Editing a nanobody against a Rhizobiaceae metallophosphoesterase

The target is a metallophosphoesterase from Rhizobiaceae, possibly a single domain of it: MREEHVFAIGDVHGRADLLGPLLATIEDRAAEMEVDFSVVFLGDIIDHGPCSKVALDLVEETLVRTPGSKLILGNHDWFPLRILHELTGSDQDLALDYWISEIGGWATLLSYDFDPETFSVRDLERHFPTSHLDIFRTAANYVELPRHILVHAGLAPDVPLAQQTSRDLMWIREPFLSTPFDFGKVVVHGHSVTRSLRCEIATHRTGIDTGAYETNKLSAIHIKPDGSAAFLQTNSMITCIVEEVDPVYI

The starting nanobody, numbered sequentially along its chain: QVQLVESGGGLVQPGGSLRLSCAASGFTPGLMLNGWYRQAPGKQRELVARFRKDRINIYADSVKGRFTISGDNAKNTVYLQMNSLKPEDTAVYYCNALDFDLPDLGNYENYWGQGTQVTVSS

Structure prediction before any mutation:
């Protein structure tokens, strides 16, 4: 059995224009190295940025074309599922209003050519693509590798991985970020944007959310079978170039 | 802590106008200004108008065409312009905000103002 190369990608937030070139570079890199690989998206594919629909199309294509690839559910990706399948009655309407007006869902709806001013729970049920909802429904909560745990937000300190809550996996910041608890593996996460705008390595965690939506920096970590890692990052709005870059140790 | 402060109520003749305002103070990440409800003596609290930021507002049938809700997001304030007032509009008017638990959009707390009396006397 070949040891697998894994590329984990940070928060996309509708930046399909960055995701496309990044995915292409990952494929070229793996082909040049003559290795099998998989892609793990750390979630938050939708909201805020302009091209959430196309970003989800790229994720769907990757999940089909590149065996072993996974989507980890981000806190933003969960909102459509929550509204449709877990809430009822007026709670659906209120949650939909909040998602659209306060937490970036407006841009997601625009990317599907829906009208955010009038969009209803019935419209979500009838018109949001089932294939995209299915990507979220079947998403993982985390991915465990021999030396790493891949997760959207992080882990609560002193809690076994199997007992971590969906709430923490998708939403935690503190005390995870500042408490160097030994989880037994390095936690690779998104959700919290790095201050340096580069990937950041601490003793217990590696943060790869470089704020793509606002910074044009979408990052990936290339985890090799020997446990070493390299980092890729996009660089440009007009001409998207993908470079190998150094992380910051913190 | 979030506080809602209403103003603009009072006594008015039928056909008159009033403008209610509701200002929110304090901060919570999940706060959404929701709108206006009213309660007449001996009746249940009922929706008057919902403010939906950048979306089409919702009105009770009894007030459509006469009342207009609006908001100033920079001031965290919601307004209710009430025109062509009728005796049946007499009630205590309450401002409402919702505080969503961001990890669980179905879990929210209601915040209410103290209420402001509107009296339309014939």
């Amino acid at each position: 059995m070949r040891e697998e190369h894994v590329f984990a990608i940070g928060d996309v937030h509708g930046r399909a224009d960055l995701l496309g070139p990044l995915l292409a570079t990952i494929e070229d890199r793996a082909a040049e190295m003559e290795v099998d690989f998989s892609v793990v998206f750390l979630g938050d594919i939708i909201d805020h940025g302009p091209c959430s629909k196309v970003a989800l199309d790229l994720v769907e294509e990757t999940l089909v074309r590149t065996p072993g690839s996974k989507l980890i559910l981000g806190n933003h990706d969960w909102f459509p599922l929550r509204i449709l399948h877990e809430l009822t009655g007026s709670d659906q309407d209120l949650a939909l209003d909040y998602w659209i007006s306060e937490i970036g869902g407006w841009a997601t709806l625009l990317s599907y050519d829906f009208d955010p001013e009038t969009f209803s729970v019935r419209d979500l049920e009838r018109h949001f693509p089932t294939s995209h909802l299915d990507i979220f429904r079947t998403a993982a909560n985390y991915v465990e590798l021999p030396r790493h745990i891949l997760v959207h937000a992080g882990l609560a300190p002193d809690v076994p991985l199997a007992q971590q809550t969906s709430r923490d996996l998708m939403w935690i910041r503190e005390p995870f970020l500042s408490t160097p608890f030994d989880f037994g593996k390095v936690v690779v996460h998104g959700h919290s944007v790095t201050r340096s705008l580069r990937c950041e390595i601490a003793t217990h965690r590696t943060g790869i959310d470089t704020g793509a939506y606002e910074t044009n920096k979408l990052s990936a970590i290339h985890i090799k079978p020997d446990g070493s890692a390299a980092f890729l990052q996009t660089n440009s709005m007009i001409t998207c170039i993908v470079e190998e870059v150094d992380p910051v140790y913190i | 802590q979030v506080q809602l402060v209403e103003s603009g109520g009072g006594l008015v003749q039928p056909g008159g106008s009033l403008r209610l305002s509701c200002a929110a103070s304090g901060f919570t990440p999940g706060l959404m200004l929701n709108g206006w409800y009213r309660q007449a003596p001996g009746k249940q609290r009922e929706l008057v108008a919902r403010f939906r930021k950048d979306r089409i507002n919702i009105y009770a049938d009894s007030v459509k065409g006469r009342f207009t809700i609006s908001g100033d997001n920079a001031k965290n304030t919601v307004y209710l312009q009430m025109n062509s007032l009728k005796p049946e509009d007499t009630a205590v008017y309450y401002c409402n905000a919702l505080d969503f638990d961001l990890p669980d959009l179905g879990n929210y707390e209601n915040y209410w103002g103290q209420g402001t009396q509107v009296t339309v006397s014939s």

All structures and effects here come from comparing computed predictions, not from measurements.

Q: What does Leu105Phe/Gly106Glu do in the binder's CDR3?

A: The modelled interface deteriorates, and the starting design remains the incumbent. Leu105 lies against the target's Phe79, Ala95 and Tyr98, whereas phenylalanine trades Phe79 for Leu87. Glu106 rests on target Arg82, which glycine only grazes, but forms no salt bridge. A rigid ring may suit this hydrophobic patch less well, though either edit could be responsible.

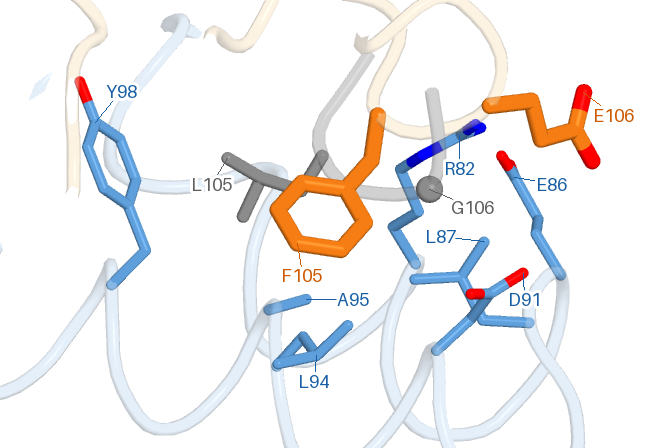
Leu105Phe/Gly106Glu near target Arg82, Leu87, Ala95 and Tyr98, with old side chains gray, new ones orange and target residues blue. Dashes in these pictures mark polar contacts in a single prediction; the text goes by what most predictions agree on, which may be fewer bonds.

Q: How does Leu102Ile/Gly106Tyr, also in CDR3, fare?

A: It is dropped, because the modelled interface deteriorates. Leu102 sits against the target's Tyr98 and Trp171, while isoleucine merely brushes Tyr98. Tyr106 reaches target Trp78 and Arg167 and makes a backbone hydrogen bond to Arg82. Some other contacts form, but binder Pro29, Phe100 and Pro103 each give one up, suggesting a shifted fit.

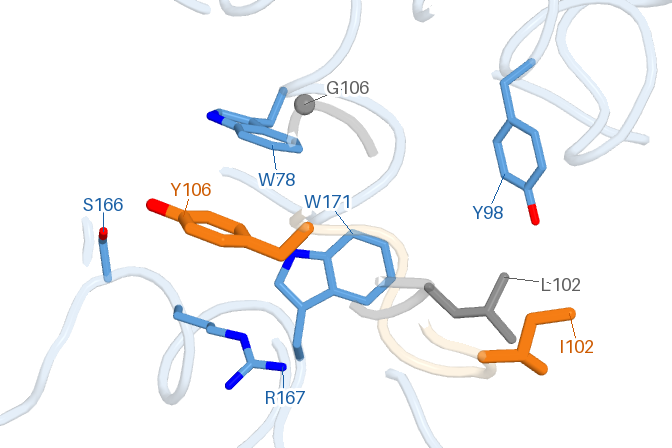
Leu102Ile/Gly106Tyr near target Trp78, Tyr98, Arg167 and Trp171, with the old binder laid onto the new pose.

Q: What follows from Arg55Tyr/Leu105Tyr, in CDR2 and CDR3?

A: The modelled interface deteriorates sharply, with no reliable placement of the binder, so the incumbent stays. Arg55 normally forms a salt bridge with the target's Asp97 and hydrogen bonds to the backbone of Pro116 and Phe119. Tyrosine cannot supply that charge, and at 105 it brings a hydroxyl to a largely nonpolar patch. Either could be costly.

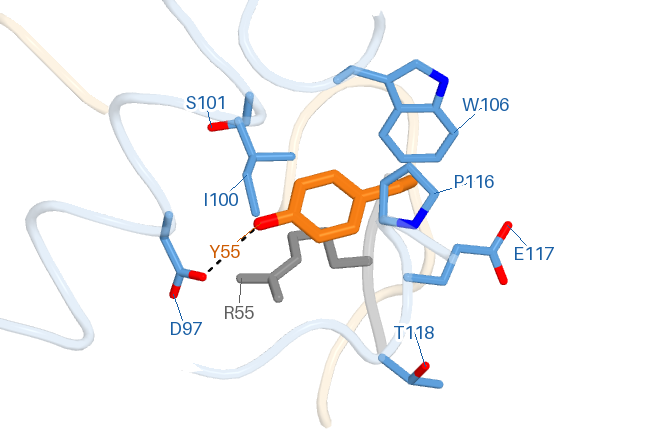
Arg55Tyr with target Asp97, Ile100, Pro116 and Glu117.

Q: What happens with Asp54Tyr/Arg55Lys in CDR2?

A: The modelled interface improves, making this the incumbent. Asp54 touches only the target's Trp106, but tyrosine also covers Ile100 and Ser101 and makes a backbone-to-backbone hydrogen bond with Glu117. Lys55 keeps the Asp97 salt bridge and the Phe119 bond while losing the one to Pro116. The ring's broader contact plausibly explains the gain, although the edits are not tested apart.

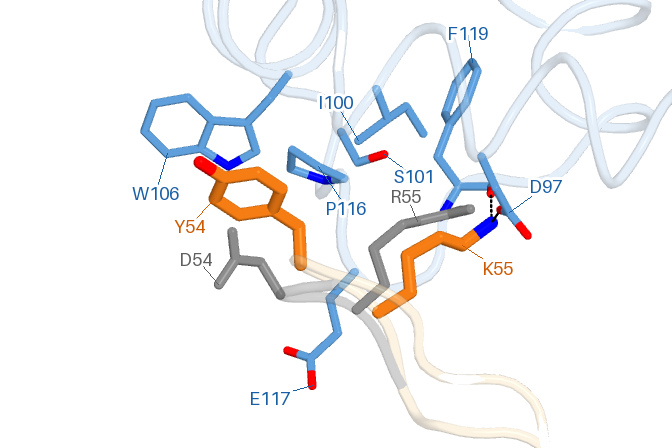
Asp54Tyr/Arg55Lys with target Asp97, Ile100, Ser101, Trp106, Glu117 and Phe119.

Q: What is the effect of Gly30Ser/Pro103Ile, in CDR1 and CDR3?

A: The modelled interface is essentially unchanged, and neither edit is kept. Serine, like glycine, only skims the target's Tyr98. Pro103 leans on target Arg167 and Trp171; isoleucine retains Arg167 and exchanges Trp171 for a backbone hydrogen bond to Arg82, perhaps an even trade.

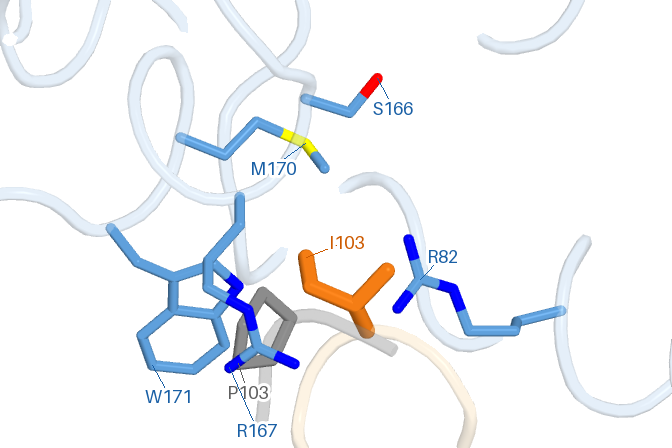
Pro103Ile beside target Arg82, Arg167 and Trp171.

Q: How does the design respond to Leu31Tyr/Tyr54Ala, in CDR1 and CDR2?

A: The modelled interface deteriorates severely and the binder's position becomes uncertain, so both are discarded. Alanine removes the ring that covers the target's Ile100, Ser101 and Trp106. Leu31 has only marginal contact with target Tyr98 and Glu102, but a larger residue there could disturb its own loop.

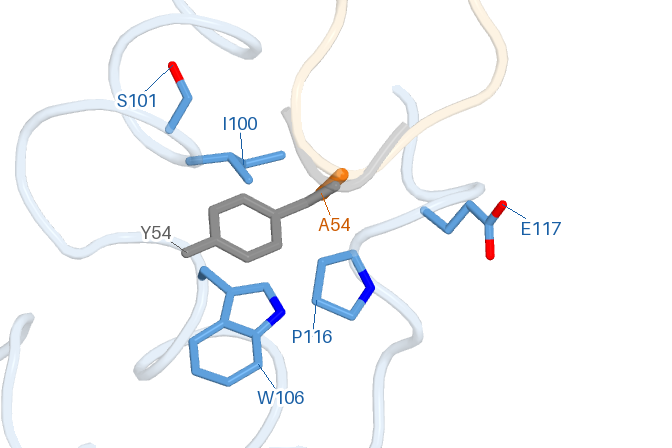
Tyr54Ala near target Ile100, Ser101 and Trp106, with the variant laid onto the earlier pose.

Q: What comes of Arg50Leu/Leu102Phe, in CDR2 and CDR3?

A: The incumbent stands, as the modelled interface deteriorates greatly. Arg50 forms a salt bridge with the target's Asp97, while leucine finds no lasting partner. Phe102 meets target Tyr98 and Trp171 and makes a backbone hydrogen bond to Arg167, more than leucine manages in this incumbent, though binder Leu105 loses touch with Arg82. The missing salt bridge is a likely cost, but phenylalanine may contribute.

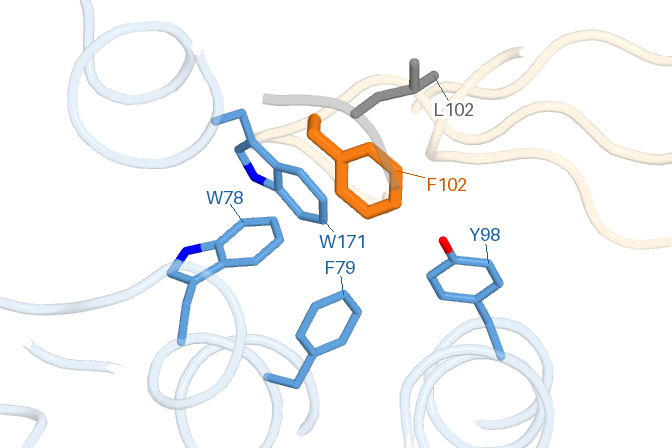
Leu102Phe among target Trp78, Phe79, Tyr98 and Trp171.

Q: What about Ile56Arg/Pro103Gly, in CDR2 and CDR3?

A: Here the modelled interface improves, and both edits join the incumbent. Arg56 lies against the target's Glu117, as isoleucine does, and adds a backbone-to-backbone hydrogen bond with it. Gly103 gives up proline's contacts with target Arg167 and Trp171 and only grazes the surface. A positive charge may suit the acidic neighbourhood, although no salt bridge appears, or glycine may let CDR3 relax.

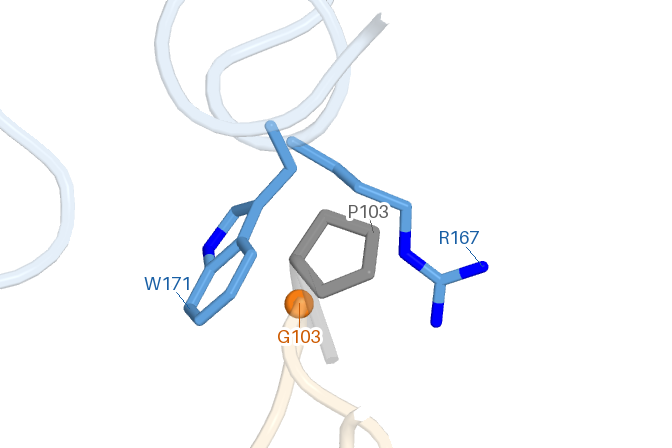
Pro103Gly next to target Arg167 and Trp171.

Q: Where does Tyr54Asp/Leu102Phe lead?

A: The modelled interface deteriorates steeply, and the pair is rejected. Back to aspartate, position 54 keeps only its contact with the target's Trp106, losing Ile100, Ser101 and the hydrogen bonds to Trp106 and Glu117. Phe102 touches target Tyr98 but loses leucine's contact with Trp171. Binder Pro29 and Arg56 also lose backbone hydrogen bonds, so the weakening appears to span all three loops.

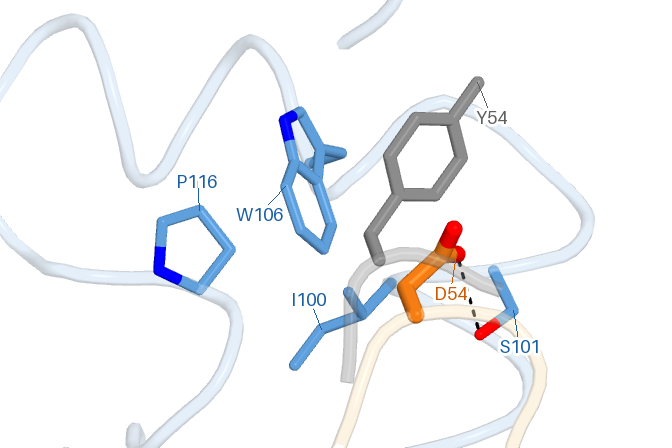
Tyr54Asp with target Ile100, Ser101 and Trp106.

Q: What does Phe100Thr/Gly103Gln do to CDR3's fit?

A: The modelled interface deteriorates so far that no dependable arrangement emerges, and the incumbent is retained. Phe100 rests on the target's Leu94 and Tyr98, a hydrophobic surface that small, polar threonine would cover poorly. Since position 103 accommodates proline and isoleucine as well as glycine, the lost ring seems the likelier cause, though glutamine is not cleared.

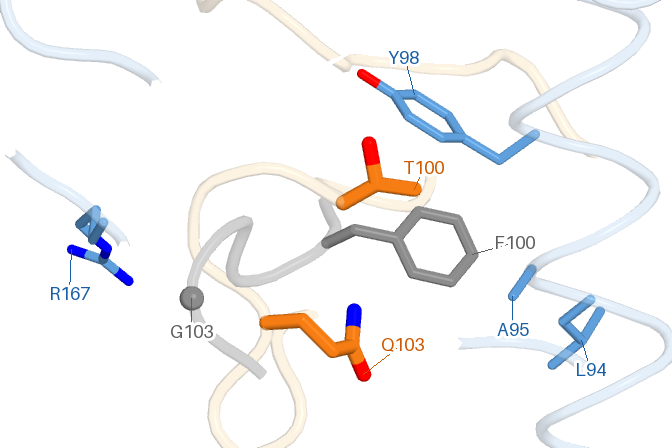
Phe100Thr/Gly103Gln near target Leu94, Tyr98 and Arg167, with the variant laid onto the earlier pose.

Q: How does Arg52Ser/Leu102Arg, in CDR2 and CDR3, turn out?

A: Again the modelled interface deteriorates drastically, leaving the binder without a trustworthy position, and nothing is carried forward. Serine removes Arg52's salt bridge to the target's Asp97. Arg102 replaces a hydrophobic contact on target Tyr98 and Trp171 with a positive charge, in a loop already facing Arg82 and Arg167. The two effects cannot be separated.

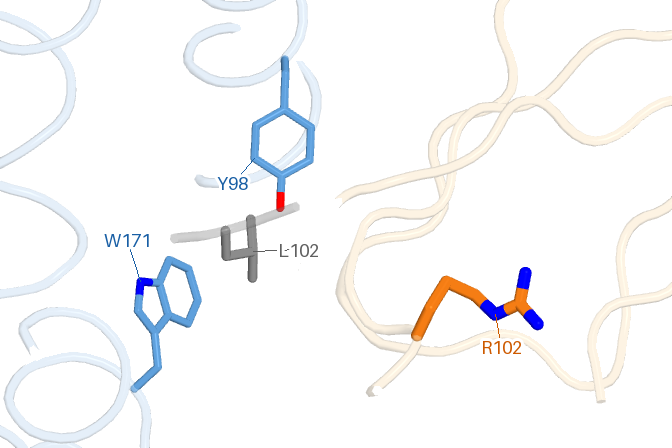
Leu102Arg near target Tyr98 and Trp171, with the variant laid onto the earlier pose.

Q: What results from Tyr54Lys/Gly106Pro?

A: The modelled interface holds about level, so the incumbent keeps its place. Of tyrosine's partners, Lys54 retains only the target's Trp106. Binder Pro106, unlike glycine, settles against target Trp78 and Glu86 and makes a backbone hydrogen bond to Arg82. Hydrogen bonds to target Tyr98 rearrange too. Gains may offset losses, and tyrosine at 54 is evidently not indispensable in this combination.

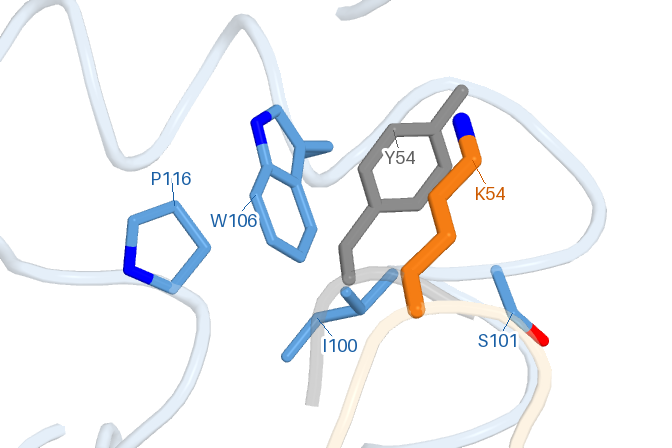
Tyr54Lys with target Ile100, Ser101 and Trp106.

Q: What happens under Arg56Ser/Phe100Pro?

A: The modelled interface deteriorates heavily, with no credible docked arrangement, and both edits are set aside. Serine removes the long side chain lying along the target's Glu117. Proline takes the ring away from target Leu94 and Tyr98 and constrains the CDR3 backbone. That echoes the threonine trial, but each substitution at 100 comes with a second edit.

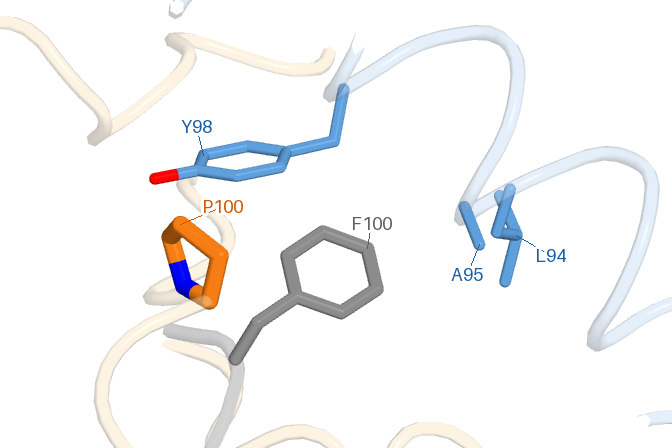
Phe100Pro near target Leu94, Ala95 and Tyr98, with the variant laid onto the earlier pose.

Q: How does Arg52Ile/Lys55Arg, in CDR2, compare?

A: The modelled interface improves, and this becomes the incumbent. Ile52 rests against the target's Asp97 in place of a salt bridge. The restored Arg55 keeps lysine's contacts with target Asp97, Ile100 and Phe119 and regains the hydrogen bond to the Pro116 backbone, as its several donors allow. With binder Arg50 and Arg55 both pairing with Asp97, a further charge at 52 may be redundant.

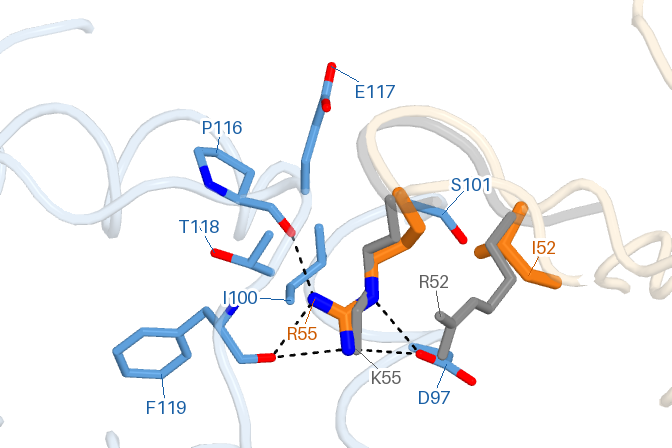
Arg52Ile/Lys55Arg with target Asp97, Ile100, Pro116 and Phe119.

Q: What is the outcome of Met32Ile/Tyr108Arg, in CDR1 and CDR3?

A: The modelled interface deteriorates by a wide margin, leaving the incumbent in place. Met32 spans the target's Asp97, Tyr98 and Glu102, while shorter, branched isoleucine misses Asp97. Arg108 turns tyrosine's hydrogen bond with target Asp91 into a salt bridge and still touches Leu94. Despite small gains elsewhere, binder Tyr54 and Arg56 both lose their backbone bonds to target Glu117, which may outweigh the new charge pair.

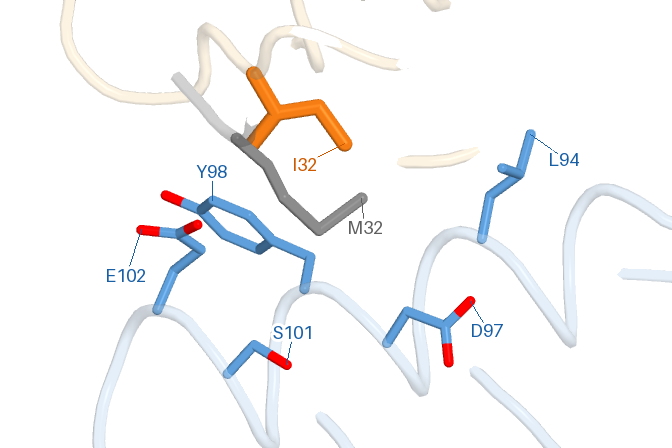
Met32Ile beside target Asp97, Tyr98 and Glu102.

Q: What does Gly30Ser/Tyr54Leu bring?

A: The modelled interface deteriorates substantially, and the edits are not adopted. Ser30 again only skims the target's Tyr98. Leu54 still touches target Trp106 but lacks tyrosine's backbone bond to Glu117. Serine's earlier appearance in a neutral pair points suspicion at leucine, yet Lys54 loses the same bond in another neutral pair, so the contacts do not fully explain this drop.

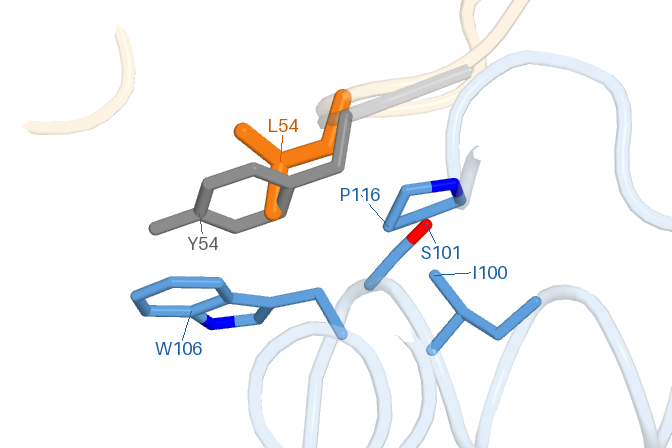
Tyr54Leu with target Ile100, Ser101 and Trp106.

The best design overall carries Arg52Ile/Asp54Tyr/Ile56Arg/Pro103Gly, with position 55 back at arginine. Its modelled interface is confidently predicted and far better than the starting one: QVQLVESGGGLVQPGGSLRLSCAASGFTPGLMLNGWYRQAPGKQRELVARFIKYRRNIYADSVKGRFTISGDNAKNTVYLQMNSLKPEDTAVYYCNALDFDLGDLGNYENYWGQGTQVTVSS

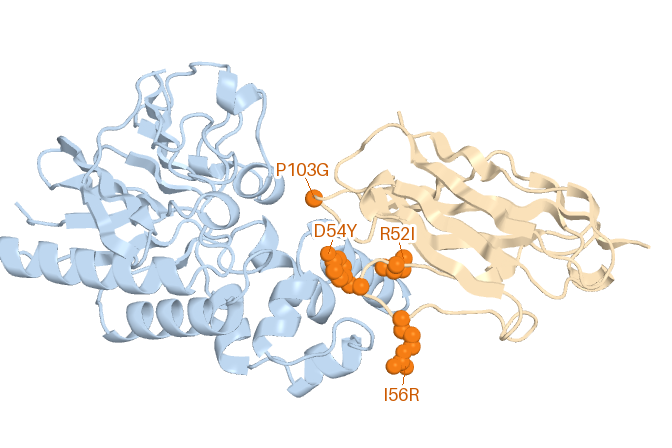
The whole final complex, with the target pale blue, the binder pale orange and side chains that differ from the start as orange spheres.

What this target appears to want first is positive charge from CDR2. The predictions favor binder Arg50 and Arg55 at target Asp97, and Lys53 at target Glu102. Isoleucine can serve at 52. Tyr54 against target Trp106 and Arg56 along target Glu117 complete the loop, both bonding to the Glu117 backbone.

Across the target's Phe79, Leu94, Tyr98 and Trp171, the predictions favor hydrophobic side chains: binder Met32, Leu98, Phe100, Leu102 and Leu105. Around them, binder Asp101 and Asp104, never varied, pair with target Arg167 and Arg82, while binder Pro29 and Tyr108 hydrogen-bond to target Tyr98 and Asp91. Position 103 can do without a side chain.

With the caution that every edit is tried in a pair, the predictions argue against removing the charge at binder 50 or 55, losing the ring at 100, replacing leucine at 102 or 105, or putting alanine, aspartate or leucine at 54. They also disfavor the variants with Ile32 and Arg108, where a new salt bridge comes at the price of backbone bonds elsewhere.